# Substitutions in a minibinder against a bacterial HotDog ACOT-type domain protein

The site on this bacterial HotDog ACOT-type domain-containing protein posed a mixed chemical problem. Aromatic and aliphatic side chains lay among arginines, on a surface of helix, strand and loops, so a partner had to cover nonpolar patches while accommodating positive charge.

Target sequence: MEQGRPTAHSRVTLSRIMSAIDVNLYGTVHGGVLMKFVDDVAGASAARHSGGTAVTAAIDEIVFLEPVRVGDLVHAYAQVNWAGSSSMEVGVRVTAERWDAVEPAPIPVATAYLVFVGIDVAGRPRRVPPVLPGDAEDRRRFQEAMIRRDHRLARRTAIQKARAEHDGSDG

Starting minibinder, 81 residues: RKLPKDVKVEITKDELTSAEENIYTATVTYGDKSDTEPIVVPADLDFEIDVEVTEDGEVNLIVTLDDGEEWLYPFPGVKVD

A model of the two together, with the target as the first chain:
Amino acid sequence: MEQGRPTAHSRVTLSRIMSAIDVNLYGTVHGGVLMKFVDDVAGASAARHSGGTAVTAAIDEIVFLEPVRVGDLVHAYAQVNWAGSSSMEVGVRVTAERWDAVEPAPIPVATAYLVFVGIDVAGRPRRVPPVLPGDAEDRRRFQEAMIRRDHRLARRTAIQKARAEHDGSDG
Amino acid sequence: RKLPKDVKVEITKDELTSAEENIYTATVTYGDKSDTEPIVVPADLDFEIDVEVTEDGEVNLIVTLDDGEEWLYPFPGVKVD
């Protein structure tokens, strides 16, 4: 019998200086590079919560707020907001600062919510521990994650129903 | 072995749910102290709750789902003397 895990247990930060290989012709970091960075930190957070392998099942939302430039020091902060039976929602917040600034003010550059699934050695879904929110902020994020999950499931169901109606007419 | 009579457990269903999970708030009270935890349960399963008080006076809930899955939920905000 295992204990549930507090939200703080899954907090992971990754930091990186963005280099010339990461940028497009306009001198800004490719969105795909940021997406991979986000997925890396989110995967680490999900794996820490689950105590095993976790894989990306979906990107629910990623919003790019500001461009990132060569030389920016980028920080990505991840935590598991909510866990179901085998699935987890990971929230990621990304900031940037000019690495040569003496007293930089961090700029929010992205937010993301991703769904991860804990898996066993055969690649099948594996049960993960429940999340134990530690304070009011963690509880708020837990509740917001449930709203996002409800909307994802409702949208998936509506699309599946619409597809079944079209496939039935193809008979 | 017998549960302390002064330990009270209340389970209330949260209005915010998804089609696949129900959320409950478990509240444990001992004297003037209380603590809460959310419990997420697949919507197609029922669950049972057992109360554990350790020799050190720590209060835990053991949540057992109908499929046999079992999880321990600690309530560090309450402690039995």

All structures and outcomes here were computed, and none was backed by experiment. In each round, a script made one substitution in the best design so far.

## Round 1: p.Glu21Val

Binder Glu21, in strand 2, rested against target Trp82 and formed a salt bridge with target Arg149. According to the structural model, p.Glu21Val greatly decreased binding, and it was discarded. The variant could not be placed reliably, probably because short, uncharged valine could not pair with the arginine.

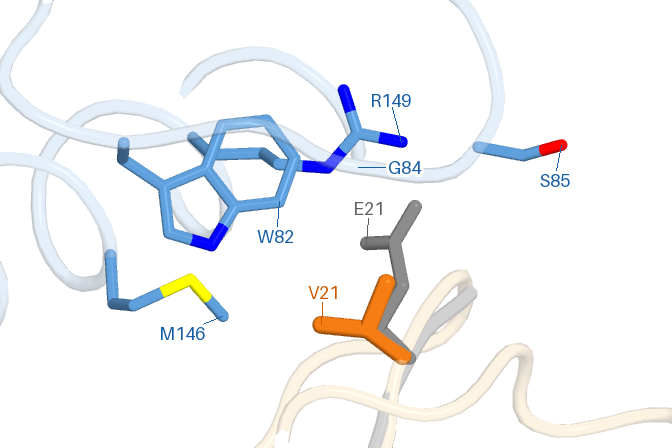
The p.Glu21Val variant laid onto the earlier pose, with the old side chain gray, the new one orange, and target Trp82, Met146, Arg149 and neighbors blue. These views use one predicted model apiece and draw its polar contacts as dashes; the text follows the consensus of the predictions, so the two can differ.

## Round 2: p.Pro42Val

Binder Pro42, in strand 3, only grazed target Arg127. Our calculations indicated that p.Pro42Val disfavored complex formation, so proline stayed. No dependable binding mode emerged. So faint a contact hardly explained the loss, though proline may have helped to shape the backbone.

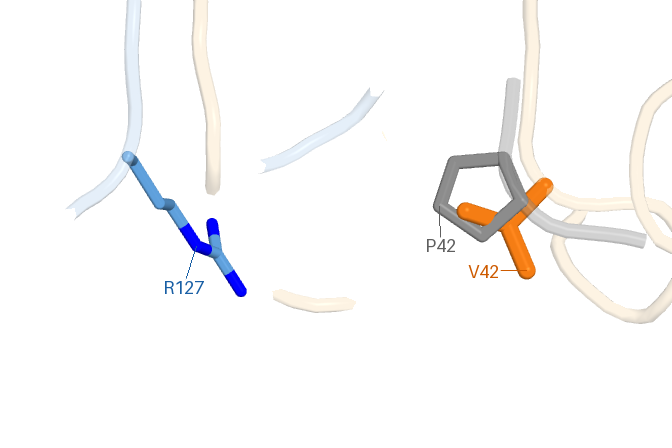
Close-up of p.Pro42Val with target Arg127.

## Round 3: p.Thr17Glu

Binder Thr17, in a loop, lay just within reach of target Asp150. With p.Thr17Glu, the binder was expected to grip more loosely than the best design so far, and threonine was retained. The complex was too uncertain to read, but repulsion between the two carboxylates was a plausible cause.

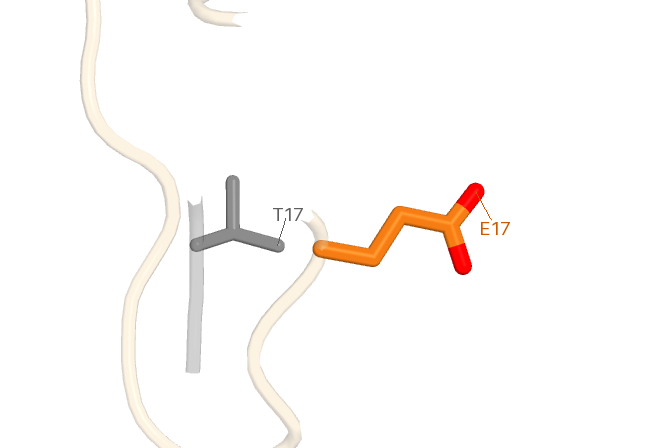
The p.Thr17Glu variant laid onto the earlier pose, with no target residue near enough to draw.

## Round 4: p.Val40Ala

Binder Val40, in strand 3, brushed target Trp82, Ala83 and Phe142. The p.Val40Ala variant's affinity was estimated to be far lower than that of the best design so far, and it was dropped. Its position on the target was unresolved. Valine's fit beside the aromatic rings may have mattered more than its light contacts suggested.

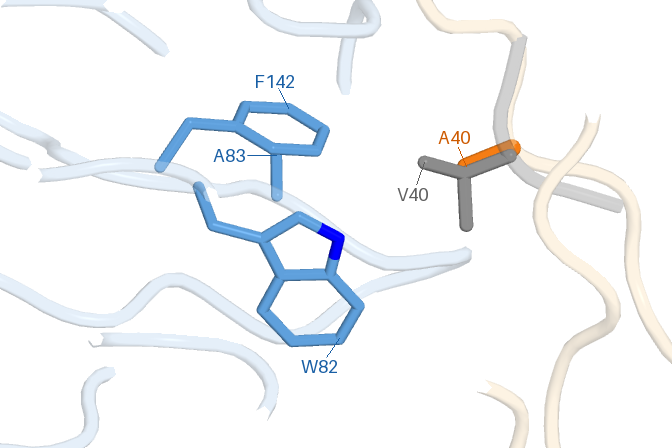
Close-up of p.Val40Ala with target Trp82, Ala83 and Phe142.

## Round 5: p.Glu21Gly

This substitution removed the binder side chain that met target Trp82 and Arg149. For p.Glu21Gly, predicted binding deteriorated sharply relative to the best design so far, and Glu21 remained. As with valine, no trustworthy complex was obtained. Both results pointed to a need for glutamate's reach and charge, and glycine may also have loosened the strand.

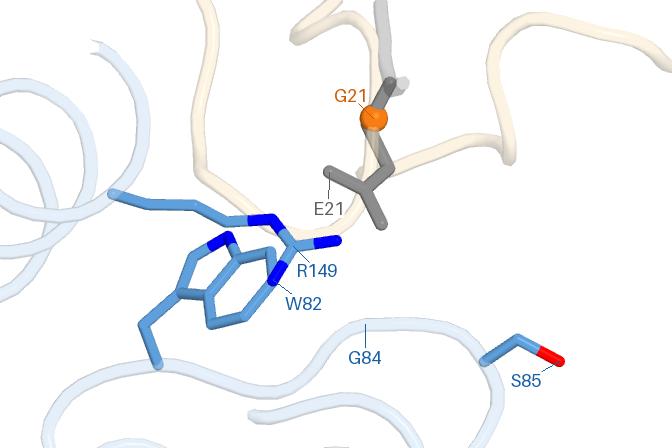
The p.Glu21Gly variant laid onto the earlier pose, with target Trp82, Gly84, Ser85 and Arg149.

## Round 6: p.Pro38Glu

Binder Pro38, in strand 3, nestled against target Pro133 and Phe142. In the structural model, p.Pro38Glu decreased binding, and it was set aside. The new contacts could not be assigned, but a carboxylate was probably a poor match for this nonpolar patch.

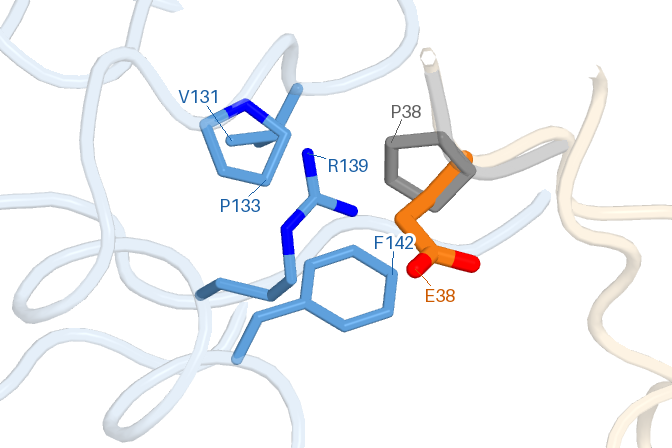
The p.Pro38Glu variant laid onto the earlier pose, with target Val131, Pro133, Arg139 and Phe142.

## Round 7: p.Leu72Tyr

Binder Leu72, in strand 6, lay against target Met1 and Gln3, while its backbone hydrogen-bonded to that of target Glu2 and Gly4. Our calculations indicated that p.Leu72Tyr strongly disfavored complex formation, so leucine stayed. No convincing arrangement was found. The bulkier ring may have displaced the target's N-terminus and disturbed the backbone pairing.

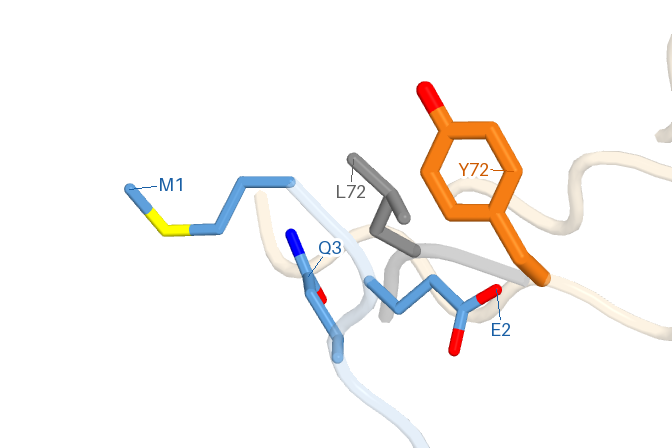
Close-up of p.Leu72Tyr with target Met1, Glu2 and Gln3.

## Round 8: p.Glu37Gln

Binder Glu37, in strand 3, leaned on target Leu132. Once p.Glu37Gln was made, the binder was predicted to grip far more tightly than the best design so far, and the substitution was carried forward.

Gln37 only skimmed target Leu132 and Pro133. Elsewhere, binder Asp35 gained a salt bridge with target Arg139, and binder Trp71 exchanged contact with target Val128 for Gln3. Removing a charge beside nonpolar residues may have lowered the cost of shedding water, since glutamine's own contacts did not explain so large a gain.

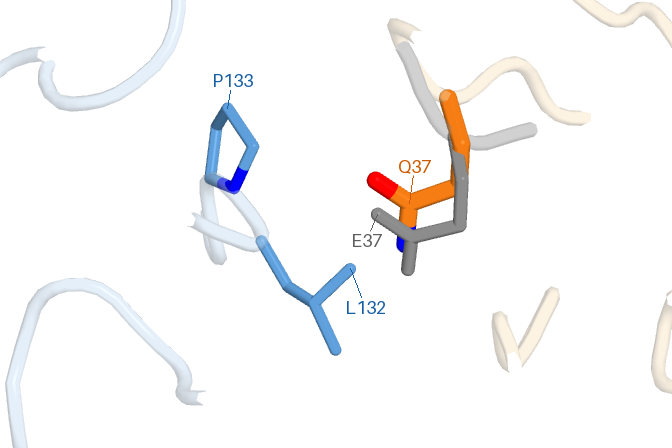
Close-up of p.Glu37Gln with target Leu132 and Pro133.

## Round 9: p.Glu69Asp

Binder Glu69, in strand 6, lay along target Arg127 and formed a salt bridge with it. The p.Glu69Asp variant's affinity was estimated to be close to that of the best design so far, and it was not adopted. Aspartate preserved both interactions, suggesting that an acid of either length could serve.

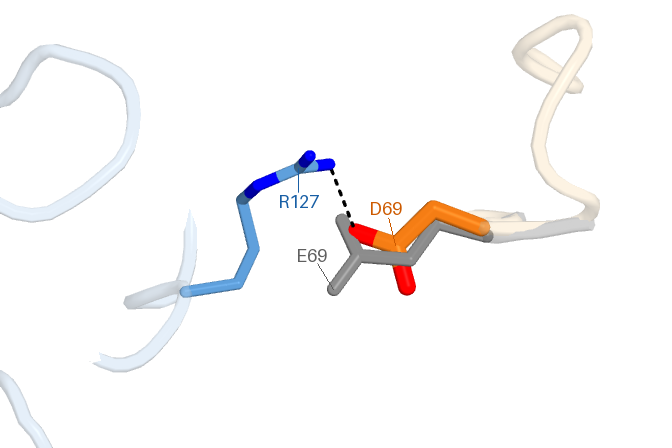
Close-up of p.Glu69Asp with target Arg127.

## Round 10: p.Ser18Thr

Binder Ser18, in a loop, made marginal contact with target Arg149 and Leu153. With p.Ser18Thr, modelled binding improved over the best design so far, and the substitution was kept alongside p.Glu37Gln.

Thr18 settled against target Met146, Arg149 and Asp150, and binder Leu16 reached target Gln143. Binder Trp71 returned from target Gln3 to Val128, while binder Asp35 lost its bridge to target Arg139. The added methyl group probably helped the loop fill space along the target helix.

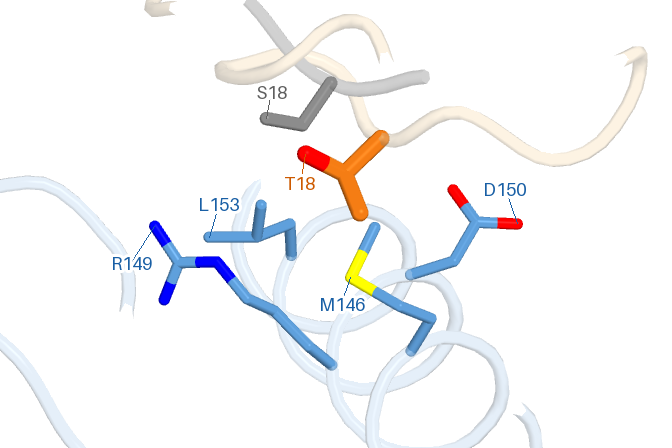
Close-up of p.Ser18Thr with target Met146, Arg149, Asp150 and Leu153.

## Round 11: p.Val40Ile

Binder Val40 by now sat firmly against target Trp82 and Phe142. According to the structural model, p.Val40Ile greatly decreased binding, so valine was retained.

Ile40 kept target Trp82 but lost Phe142. Binder Thr18 traded target Met146 and Asp150 for Leu153, binder Leu16 moved from target Gln143 to Asp150, and binder Glu21 picked up target Gly84. The extra bulk apparently shifted the binder along the helix. Together with the alanine result, this suggested a narrow size preference.

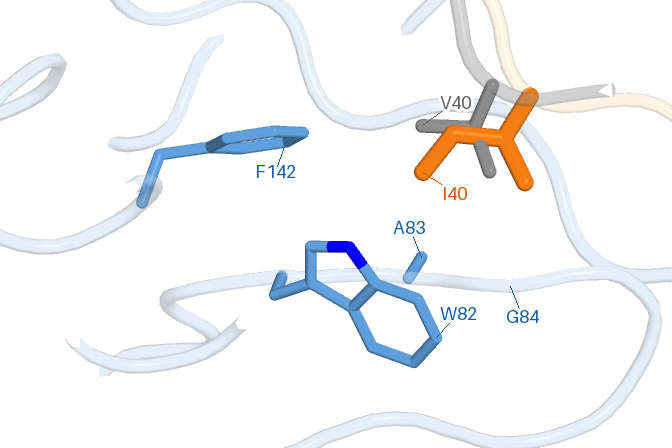
Close-up of p.Val40Ile with target Trp82, Ala83, Gly84 and Phe142.

## Round 12: p.Ala19Ser

Binder Ala19, in a loop, lightly touched target Asp150 and Leu153. Our calculations indicated that p.Ala19Ser was roughly neutral toward complex formation, and alanine stayed. Serine made the same glancing contacts, so its hydroxyl presumably added little at this peripheral position.

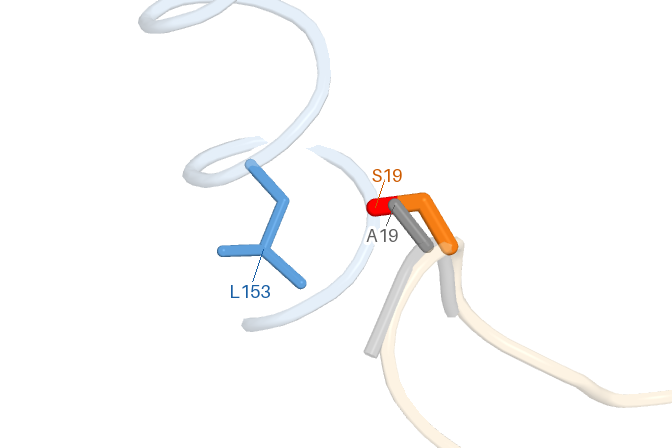
Close-up of p.Ala19Ser with target Leu153.

## Round 13: p.Glu70Trp

Binder Glu70, in strand 6, rested on target Met1. With p.Glu70Trp, the binder was expected to hold the target more loosely than the best design so far, and the substitution was rejected.

Trp70 lay against target Glu2 instead. Binder Trp71 gained target Gln3, but binder Ile62 and Leu72 both lost target Met1. The large indole probably disrupted the cluster around that methionine.

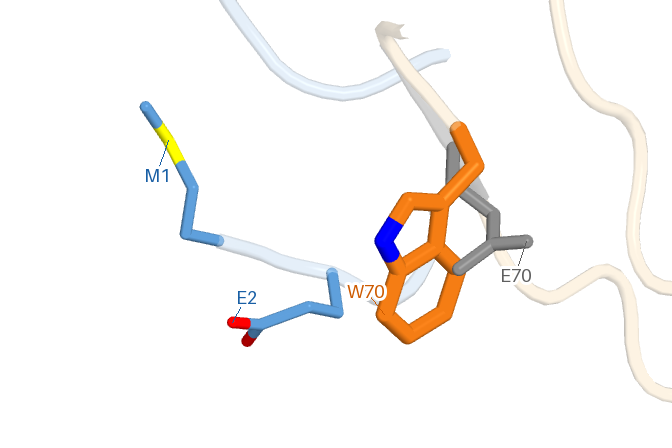
Close-up of p.Glu70Trp with target Met1 and Glu2.

## Round 14: p.Glu20Gln

Binder Glu20, in a loop, formed salt bridges with target Arg149 and Arg156 and lay against Leu153. The p.Glu20Gln variant's affinity was estimated to be lower than that of the best design so far, so glutamate remained. Gln20 kept the leucine contact and hydrogen-bonded to Arg149, but both salt bridges disappeared. Because the shape was nearly unchanged, lost charge was the likely cause.

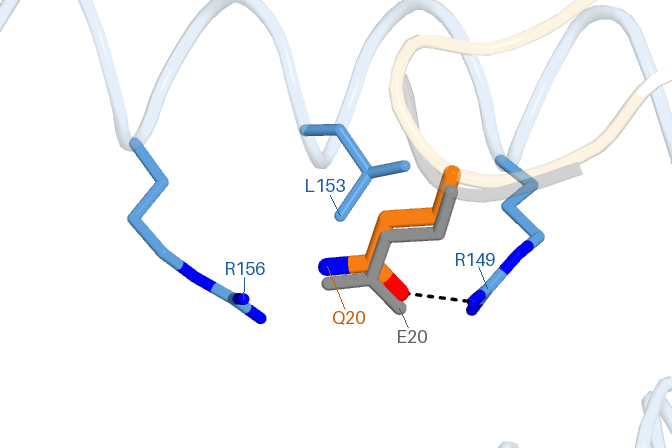
Close-up of p.Glu20Gln with target Arg149, Leu153 and Arg156.

## Round 15: p.Glu20Asn

Here a shorter amide replaced binder Glu20, the partner of target Arg149, Leu153 and Arg156. For p.Glu20Asn, predicted binding deteriorated relative to the best design so far, and the substitution was not kept. Asn20 retained only the Leu153 contact. Both amides thus suggested that the paired arginines called for a negative charge.

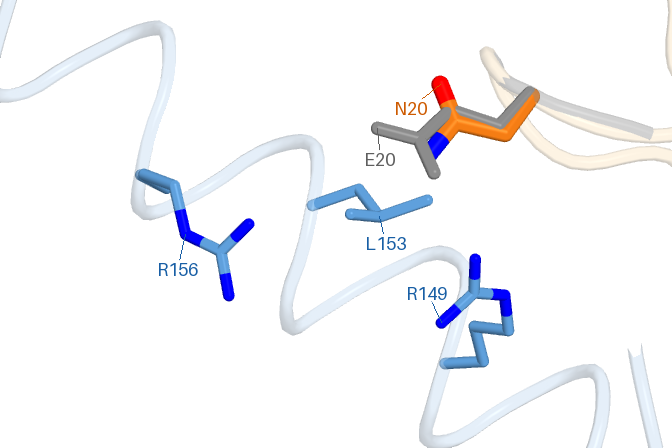
Close-up of p.Glu20Asn with target Arg149, Leu153 and Arg156.

## The design with p.Ser18Thr and p.Glu37Gln

The best design overall carried these two substitutions. It was predicted to bind far better than the starting design, and its interface was modelled with confidence.

Final sequence: RKLPKDVKVEITKDELTTAEENIYTATVTYGDKSDTQPIVVPADLDFEIDVEVTEDGEVNLIVTLDDGEEWLYPFPGVKVD

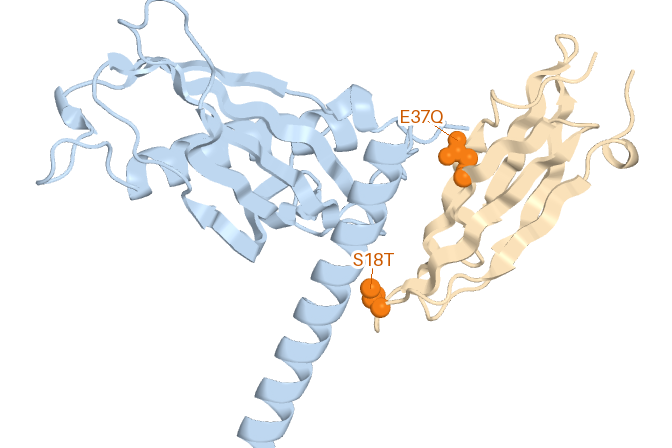
The whole final complex, with the target pale blue, the binder pale orange, and the side chains from p.Ser18Thr and p.Glu37Gln as orange spheres.

## What the target wanted from a binder

The predictions favored acids facing the target's arginines: binder Glu20 at Arg149 and Arg156, binder Glu21 at Arg149, and either glutamate or aspartate at binder position 69 for Arg127. Beside nonpolar target Leu132, Pro133 and Phe142, they favored the binder's uncharged Gln37 and Pro38.

They also favored closely fitted side chains, with binder Thr18 against the target helix and binder Val40 against target Trp82 and Phe142. Along the target's N-terminus, the preferred arrangement had binder Leu72 pairing through its backbone and joining binder Ile62 and Glu70 around target Met1. Binder position 19 accepted alanine or serine.

Within the binder, the predictions argued against removing the charge at 20 or 21, placing glutamate at 17, 37 or 38, exchanging Pro42 for valine, shrinking or enlarging Val40, and introducing bulky aromatics at 70 or 72.